Designing a minibinder against SarZ

The target is the HTH-type transcriptional regulator SarZ from Gammaproteobacteria.

Target sequence: MKNNKNLLLKNQLCFALYAATNSITRVYRPKLDKVGITYPQYLVLLVLWEFDGLTIKELATRLRLNSAMITPLVKRLEKIELIFRKRNSEDERKVNVFLTTKGKKLENSVSELQKQVASRTDLSDSNFYKLRDTLHNLVDTLSMDQSSSVVD

Starting binder sequence: DNRLIRIFDRLFELLFWEDDRDELFELASKFADALESGGDPRELLRILERMMKYVSSEDGKAAIRELRAILESEQ

Modelled complex:
């Protein structure tokens, strides 16, 4: 009969985020499959469509991933001819990643795909962007404890 | 060949959500490099076995088992 309400599953922010993420990525997957890319590959392309020519490290930073996670994604995207790498002689940290013509053209198709996924949420524009911004703020807050205890 | 690559891309996507993802992505990078270098099935199988020790999701485990089955059938 007695429950600690803070321990009820429905009251767990962590579970809500887990379930929401799973639900959204399930909507993305069949759509991304039709264009021949995975969700992490899609994230790399999102960054490049905004800022072409980034290094592996810059991609990793923007995606909050380490470089070991980015390199296989970039190699795979290169094999399917959506990007190409332009590297300096020996330093892997100086590899720059560029969209091909095919990769640039894919943006419009994926833009329509993203609109379809966004519409499945049935959120008003106001609630959609408020939720997004709230989540970005949460990530920033939790990241500050790890990397910026001395930064104002 | 194409099936192996498709399942590996799926596995890599699933690893994105794992708690031990830094370790798993290091192993996945080694798998991709080994595959690109000639695809020695024995080395690929060893890497998959190490990944199985860290993967917690059932979908991830299933993808690893599928990759293992493909590699074993090529021997």

None of these binders was made or tested; their structures and binding outcomes are all computed predictions.

With Arg10 to Lys and Phe16 to Lys, the binder is expected to bind less tightly than the starting design. Neither settles into a reliable position on the target, so contacts cannot explain the drop. The starting sequence remains the working design.

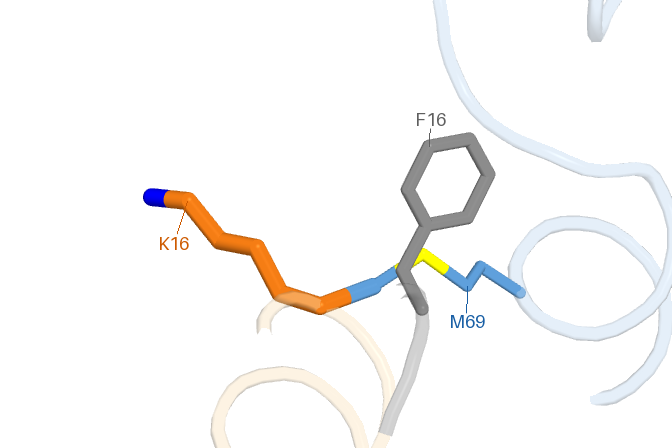
Phe16 to Lys near target Met69, with the old binder overlaid on the new pose, the old side chain gray, the new one orange and target residues blue. In every panel, a dashed line is a polar contact in that particular model; some don't hold up in repeat predictions, and the text doesn't count them.

The next variant carries Asp9 to Lys and Arg10 to Glu, and its predicted affinity falls. These mutations reverse neighboring charges on the binder's first helix, but its placement stays too uncertain to assign them partners.

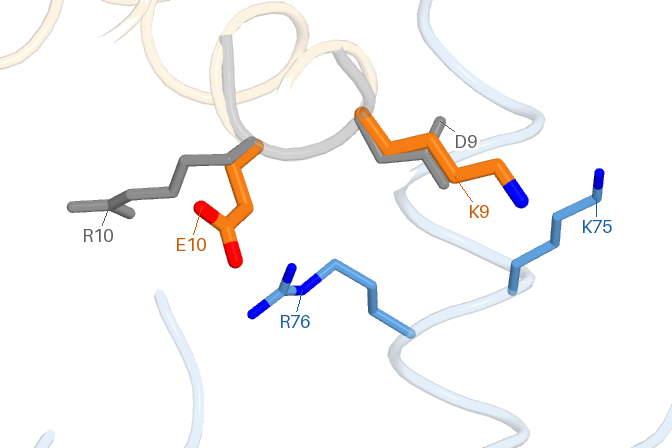
Asp9 to Lys and Arg10 to Glu near target Lys75 and Arg76, with the old binder overlaid on the new pose.

Pairing Glu13 to Arg with Phe25 to Leu is likely a setback. The first helix loses an acid and the second an aromatic ring, with no dependable model of the complex to show which matters.

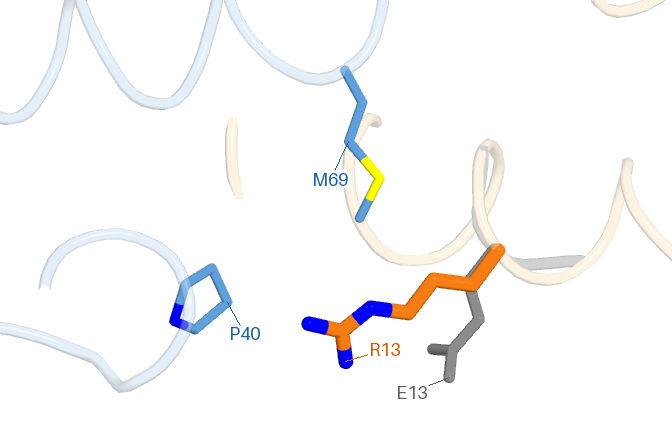
Glu13 to Arg near target Pro40 and Met69, with the old binder overlaid on the new pose.

With Arg10 to Lys, Phe12 to Leu and Phe16 to Ala, the modelled binder appears to bind less tightly. Removing both rings may cost useful hydrophobic surface, though the docking remains unresolved.

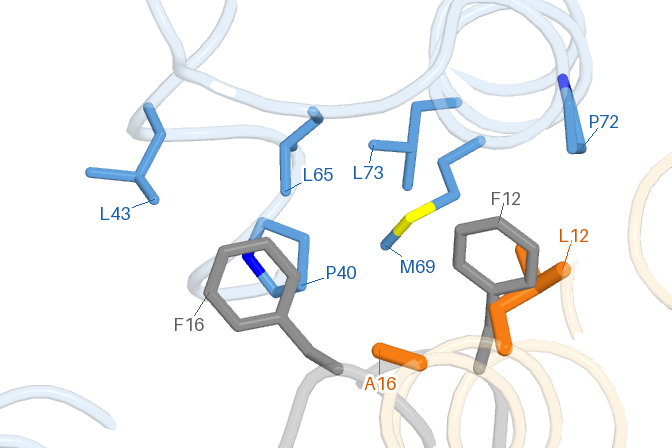
Phe16 to Ala and Phe12 to Leu among target Pro40, Leu43, Met69 and Leu73.

Together, Asp9 to Pro, Arg21 to Gln and Phe25 to Tyr are predicted to hurt binding. Proline tends to disrupt helices, but there are no trustworthy contacts to check that idea against. The working design is still the original.

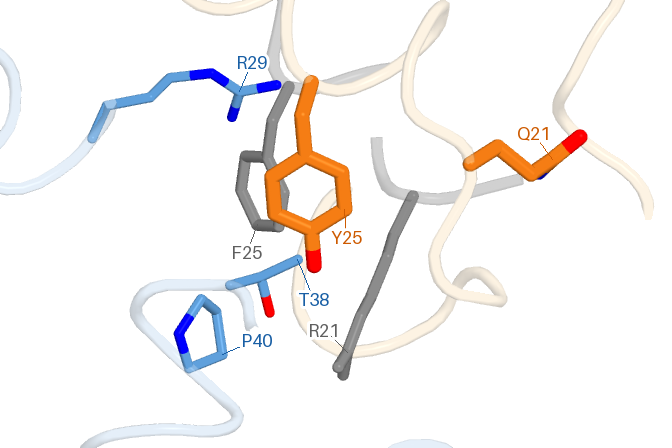
Phe25 to Tyr and Arg21 to Gln near target Arg29, Thr38 and Pro40, with the old binder overlaid on the new pose.

The variant with Ile5 to Leu, Ser29 to Ala and Ala32 to Ile is computed to be affinity-enhancing. The binder now has a well-defined position, with Leu5 and Ile32 resting against target Arg76 and Ala29 grazing target Pro72 and Lys75. Arginine and lysine have long hydrocarbon stems, which may suit these nonpolar neighbors. No single mutation can take the credit, and all three enter the working design.

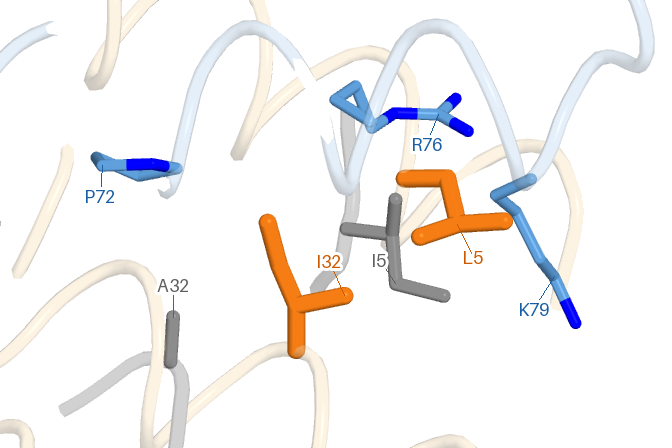
Ile5 to Leu and Ala32 to Ile beside target Pro72, Arg76 and Lys79.

With Glu13 to Arg and Glu36 to Asp, the binder is expected to bind far less tightly. In the working design, Glu13 forms a salt bridge with target Arg29 and lies against target Thr38 and Pro40, while Glu36 only brushes target Lys79. The variant no longer docks convincingly, plausibly because Arg13 puts a positive charge beside the target's arginine.

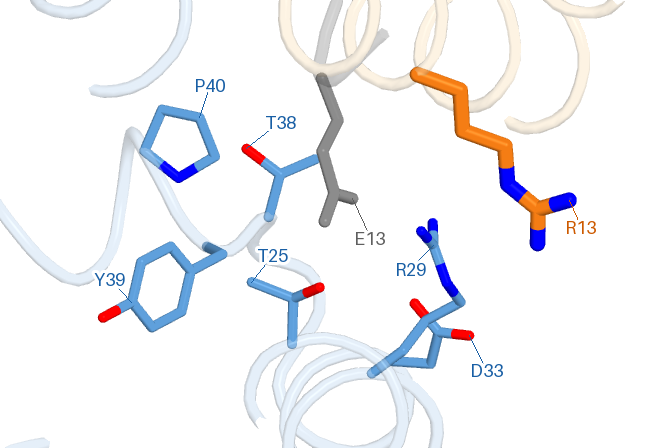
Glu13 to Arg near target Arg29, Thr38 and Pro40, with the variant overlaid on the earlier design's pose.

When the binder takes on Asp9 to Asn, Glu13 to Asp and Asp33 to Glu, its predicted affinity falls sharply. The original acids form salt bridges with target Arg76, Arg29 and Lys75, respectively, whereas the variant has no reliable placement. One mutation removes a charge and the others alter reach, so either effect could be responsible.

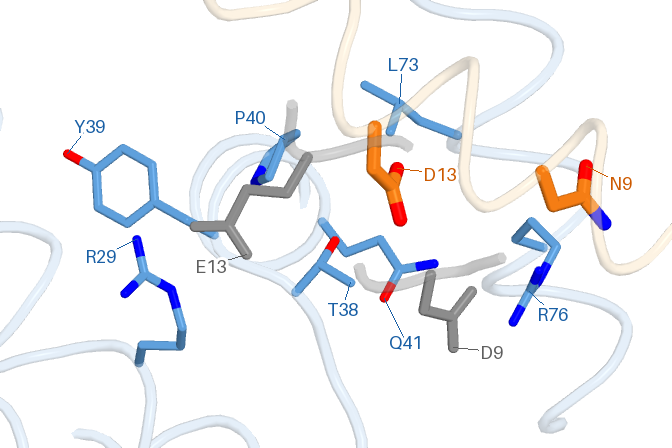
Glu13 to Asp and Asp9 to Asn near target Arg29, Thr38, Pro40 and Arg76.

Combining Leu24 to Ala with Ala63 to Tyr is likely a large improvement. Neither position consistently touches the target, before or after, so any effect is presumably indirect, perhaps through the packing of the binder's helices. Binder Phe16 gains contact with target Leu43, and binder Asp22 and Phe25 with target Ala68. Meanwhile, binder Glu13, Arg21 and Phe25 part from target Thr38, Met69 and Pro72, respectively. Both mutations are kept.

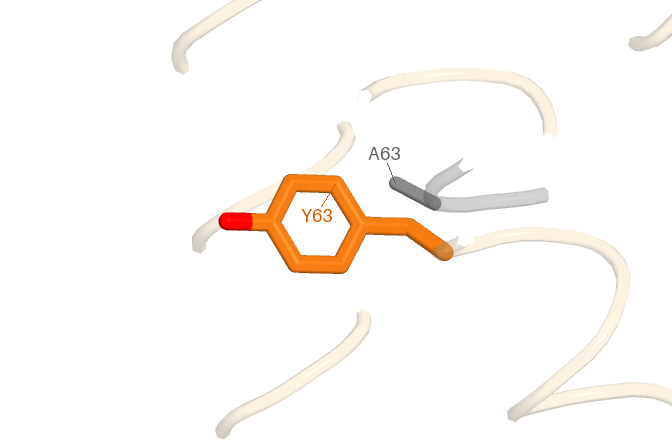
Ala63 to Tyr, with no target residue close enough to draw.

With Leu5 to Gln and Phe16 to Tyr, the modelled binder appears to bind much less tightly. Leu5 normally leans on target Arg76 and Lys79, and Phe16 nestles among target Pro40, Leu43, Leu65 and Met69. Both mutations add polar groups where nonpolar side chains had packed, which may explain why the variant loses its defined position.

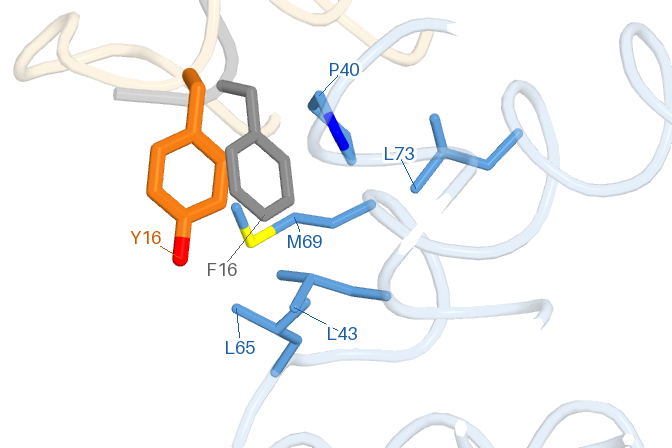
Phe16 to Tyr among target Pro40, Leu43, Leu65 and Met69, with the variant overlaid on the earlier design's pose.

Asp20 to Ala and Glu36 to Asp are together predicted to help binding. Binder position 20, in a loop, has no lasting target contact either way. The shorter Asp36 turns a glancing touch on target Lys79 into a salt bridge, while binder Phe8 picks up target Arg76 and binder Phe12 picks up target Pro40. The bridge is a plausible contributor, and it suggests that Glu13 to Arg drove the earlier loss involving Asp36. Ala20 and Asp36 join the working design.

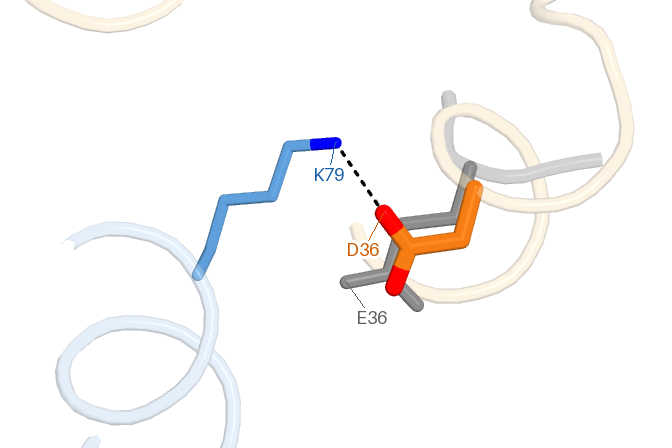
Glu36 to Asp beside target Lys79.

The variant with Asp1 to Ser, Asn2 to Glu and Trp17 to Phe is computed to be roughly affinity-neutral. The first two positions make no steady contact with the target. Phe17 keeps the tryptophan's contacts with target Thr25 and Tyr39 but misses Thr21, and binder Phe12 leaves target Pro40. A smaller ring seems adequate, but the variant is not adopted.

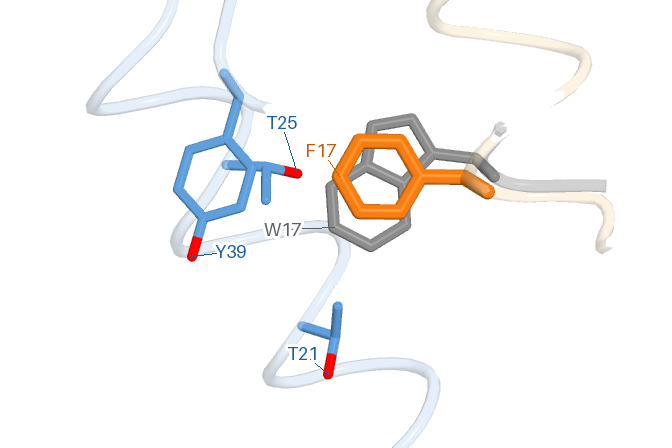
Trp17 to Phe beside target Thr21, Thr25 and Tyr39.

With Ala29 to Ser and Ala62 to Arg, the binder is expected to bind about as tightly. Ser29 still meets target Pro72 and trades packing against target Lys75 for a hydrogen bond, while binder Asp33 loses its packing on that lysine. These shifts may cancel, and position 62 stays off the interface. The working design is unchanged.

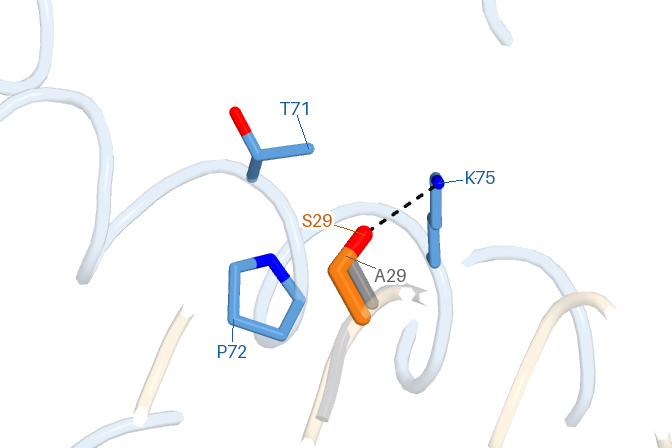
Ala29 to Ser near target Thr71, Pro72 and Lys75.

After Asn2 to Glu and Arg68 to Ile, the binder's predicted affinity holds about steady. Neither site engages the target in either form. Binder Phe8 slips off target Arg76 and binder Glu13 loses its hydrogen bond to the backbone of target Tyr39, apparently at little cost. Neither mutation is kept.

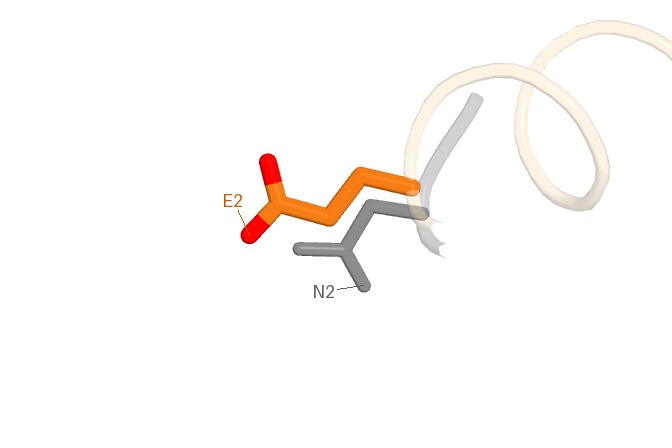
Asn2 to Glu, with no target residue near enough to show.

Phe16 to Met with Asp22 to Leu is likely a major setback. Met16 retains target Pro40 and Leu65 but loses Leu43 and Met69, suggesting that a flexible chain fills this patch less well than a ring. Leu22 touches target Asn66 but gives up the aspartate's hydrogen bond to it and contact with target Ala68. Binder Phe12 also leaves target Pro40, and binder Glu13 loses its bond to target Tyr39.

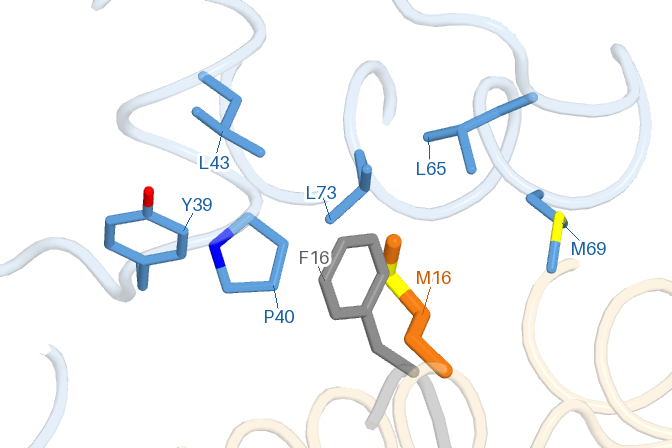
Phe16 to Met among target Pro40, Leu43, Leu65 and Met69.

With Phe16 to Tyr and Asp22 to His, the modelled binder appears to bind less tightly. Tyr16 exchanges target Leu43 for Tyr39, perhaps because its hydroxyl suits the hydrophobic patch poorly. His22 only skims target Asn66 and Ala68, without the hydrogen bond. Binder Glu13 gains target Thr38, but binder Ala29 and Asp33 stop packing against target Lys75.

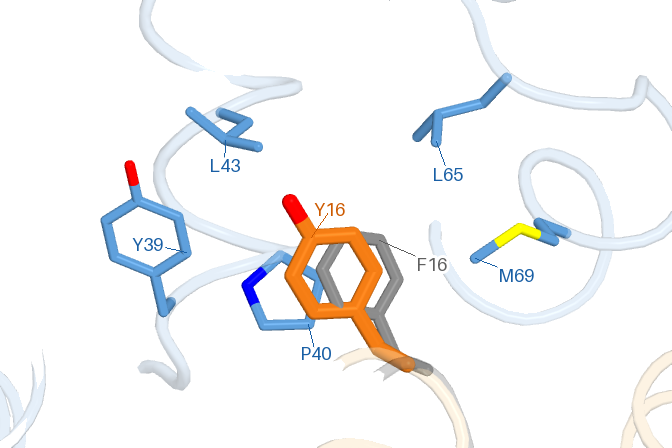
Phe16 to Tyr among target Tyr39, Pro40, Leu43, Leu65 and Met69.

Phe16 to Ile, Phe25 to Met and Glu26 to Ala are together predicted to hurt binding badly. Ile16 reaches only target Pro40 and Leu73, abandoning most of the ring's patch, which may be the main cost. Met25 preserves contact with target Ala68 and Met69, and Ala26 gives up just a faint touch on that alanine. Elsewhere, binder Phe12 shifts from target Pro40 to Met69, binder Glu13 loses its bond to target Tyr39, and binder Asp22 leaves target Ala68.

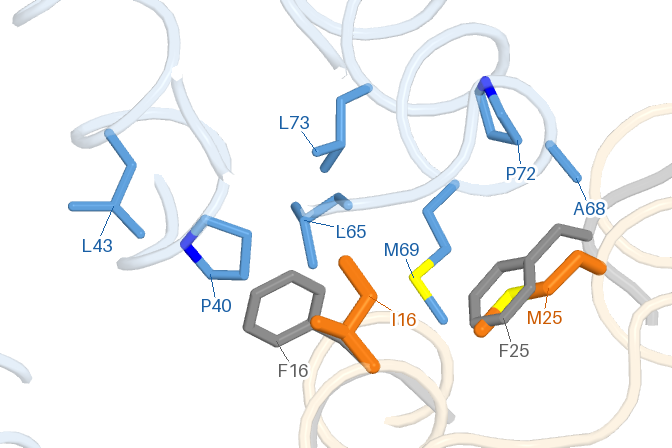
Phe16 to Ile and Phe25 to Met near target Pro40, Leu43, Ala68, Met69 and Leu73.

The variant with Phe8 to Tyr and Ile32 to Val is computed to be about affinity-neutral. Either ring at position 8 lies against target Arg76. The smaller Val32 keeps target Lys75 but loses Pro72 and Arg76, so those contacts seem dispensable here. The working design stays as it is.

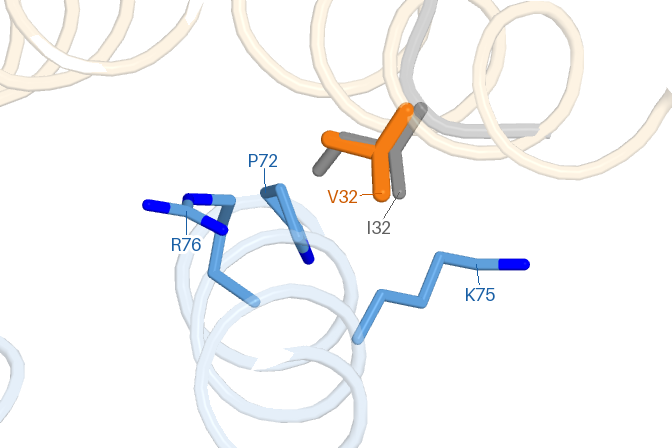
Ile32 to Val beside target Pro72, Lys75 and Arg76.

The best design overall carries Ile5 to Leu, Asp20 to Ala, Leu24 to Ala, Ser29 to Ala, Ala32 to Ile, Glu36 to Asp and Ala63 to Tyr. It has a confidently modelled interface and is predicted to bind far better than the start.

Final sequence: DNRLLRIFDRLFELLFWEDARDEAFELAAKFIDALDSGGDPRELLRILERMMKYVSSEDGKAYIRELRAILESEQ

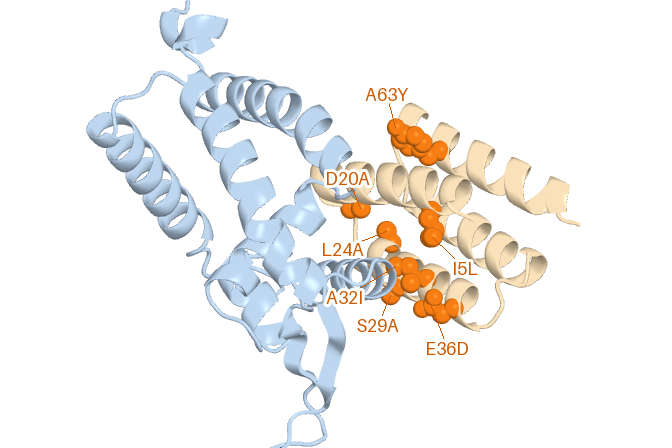
The whole final complex, with the target pale blue, the binder pale orange and side chains that differ from the start as orange spheres.

The predictions favor a binder whose first two helices present an aromatic center. Phe16 sits among target Pro40, Leu43, Leu65 and Met69, flanked by Phe12 on target Pro40, Pro72 and Leu73, Phe25 on target Ala68 and Met69, and Trp17 on target Thr21, Thr25 and Tyr39. Binder Leu5, Phe8, Ala29 and Ile32 add nonpolar packing along the target helix bearing Lys75 and Arg76.

Around that center, they favor matched polar partners. Binder Asp9, Asp33 and Asp36 pair with target Arg76, Lys75 and Lys79, and binder Arg10 with target Asp33. Binder Glu13 and Asp22 form hydrogen bonds with the target's Tyr39 backbone and Asn66.

Conservative changes at binder positions 8, 17, 29 and 32 appear tolerated, and positions outside the interface can matter greatly. The changes to avoid are replacing Phe16, altering the acids at 9, 13 or 22, and possibly making Leu5 polar. Every variant that does so is predicted to bind worse, although none tests such a mutation alone.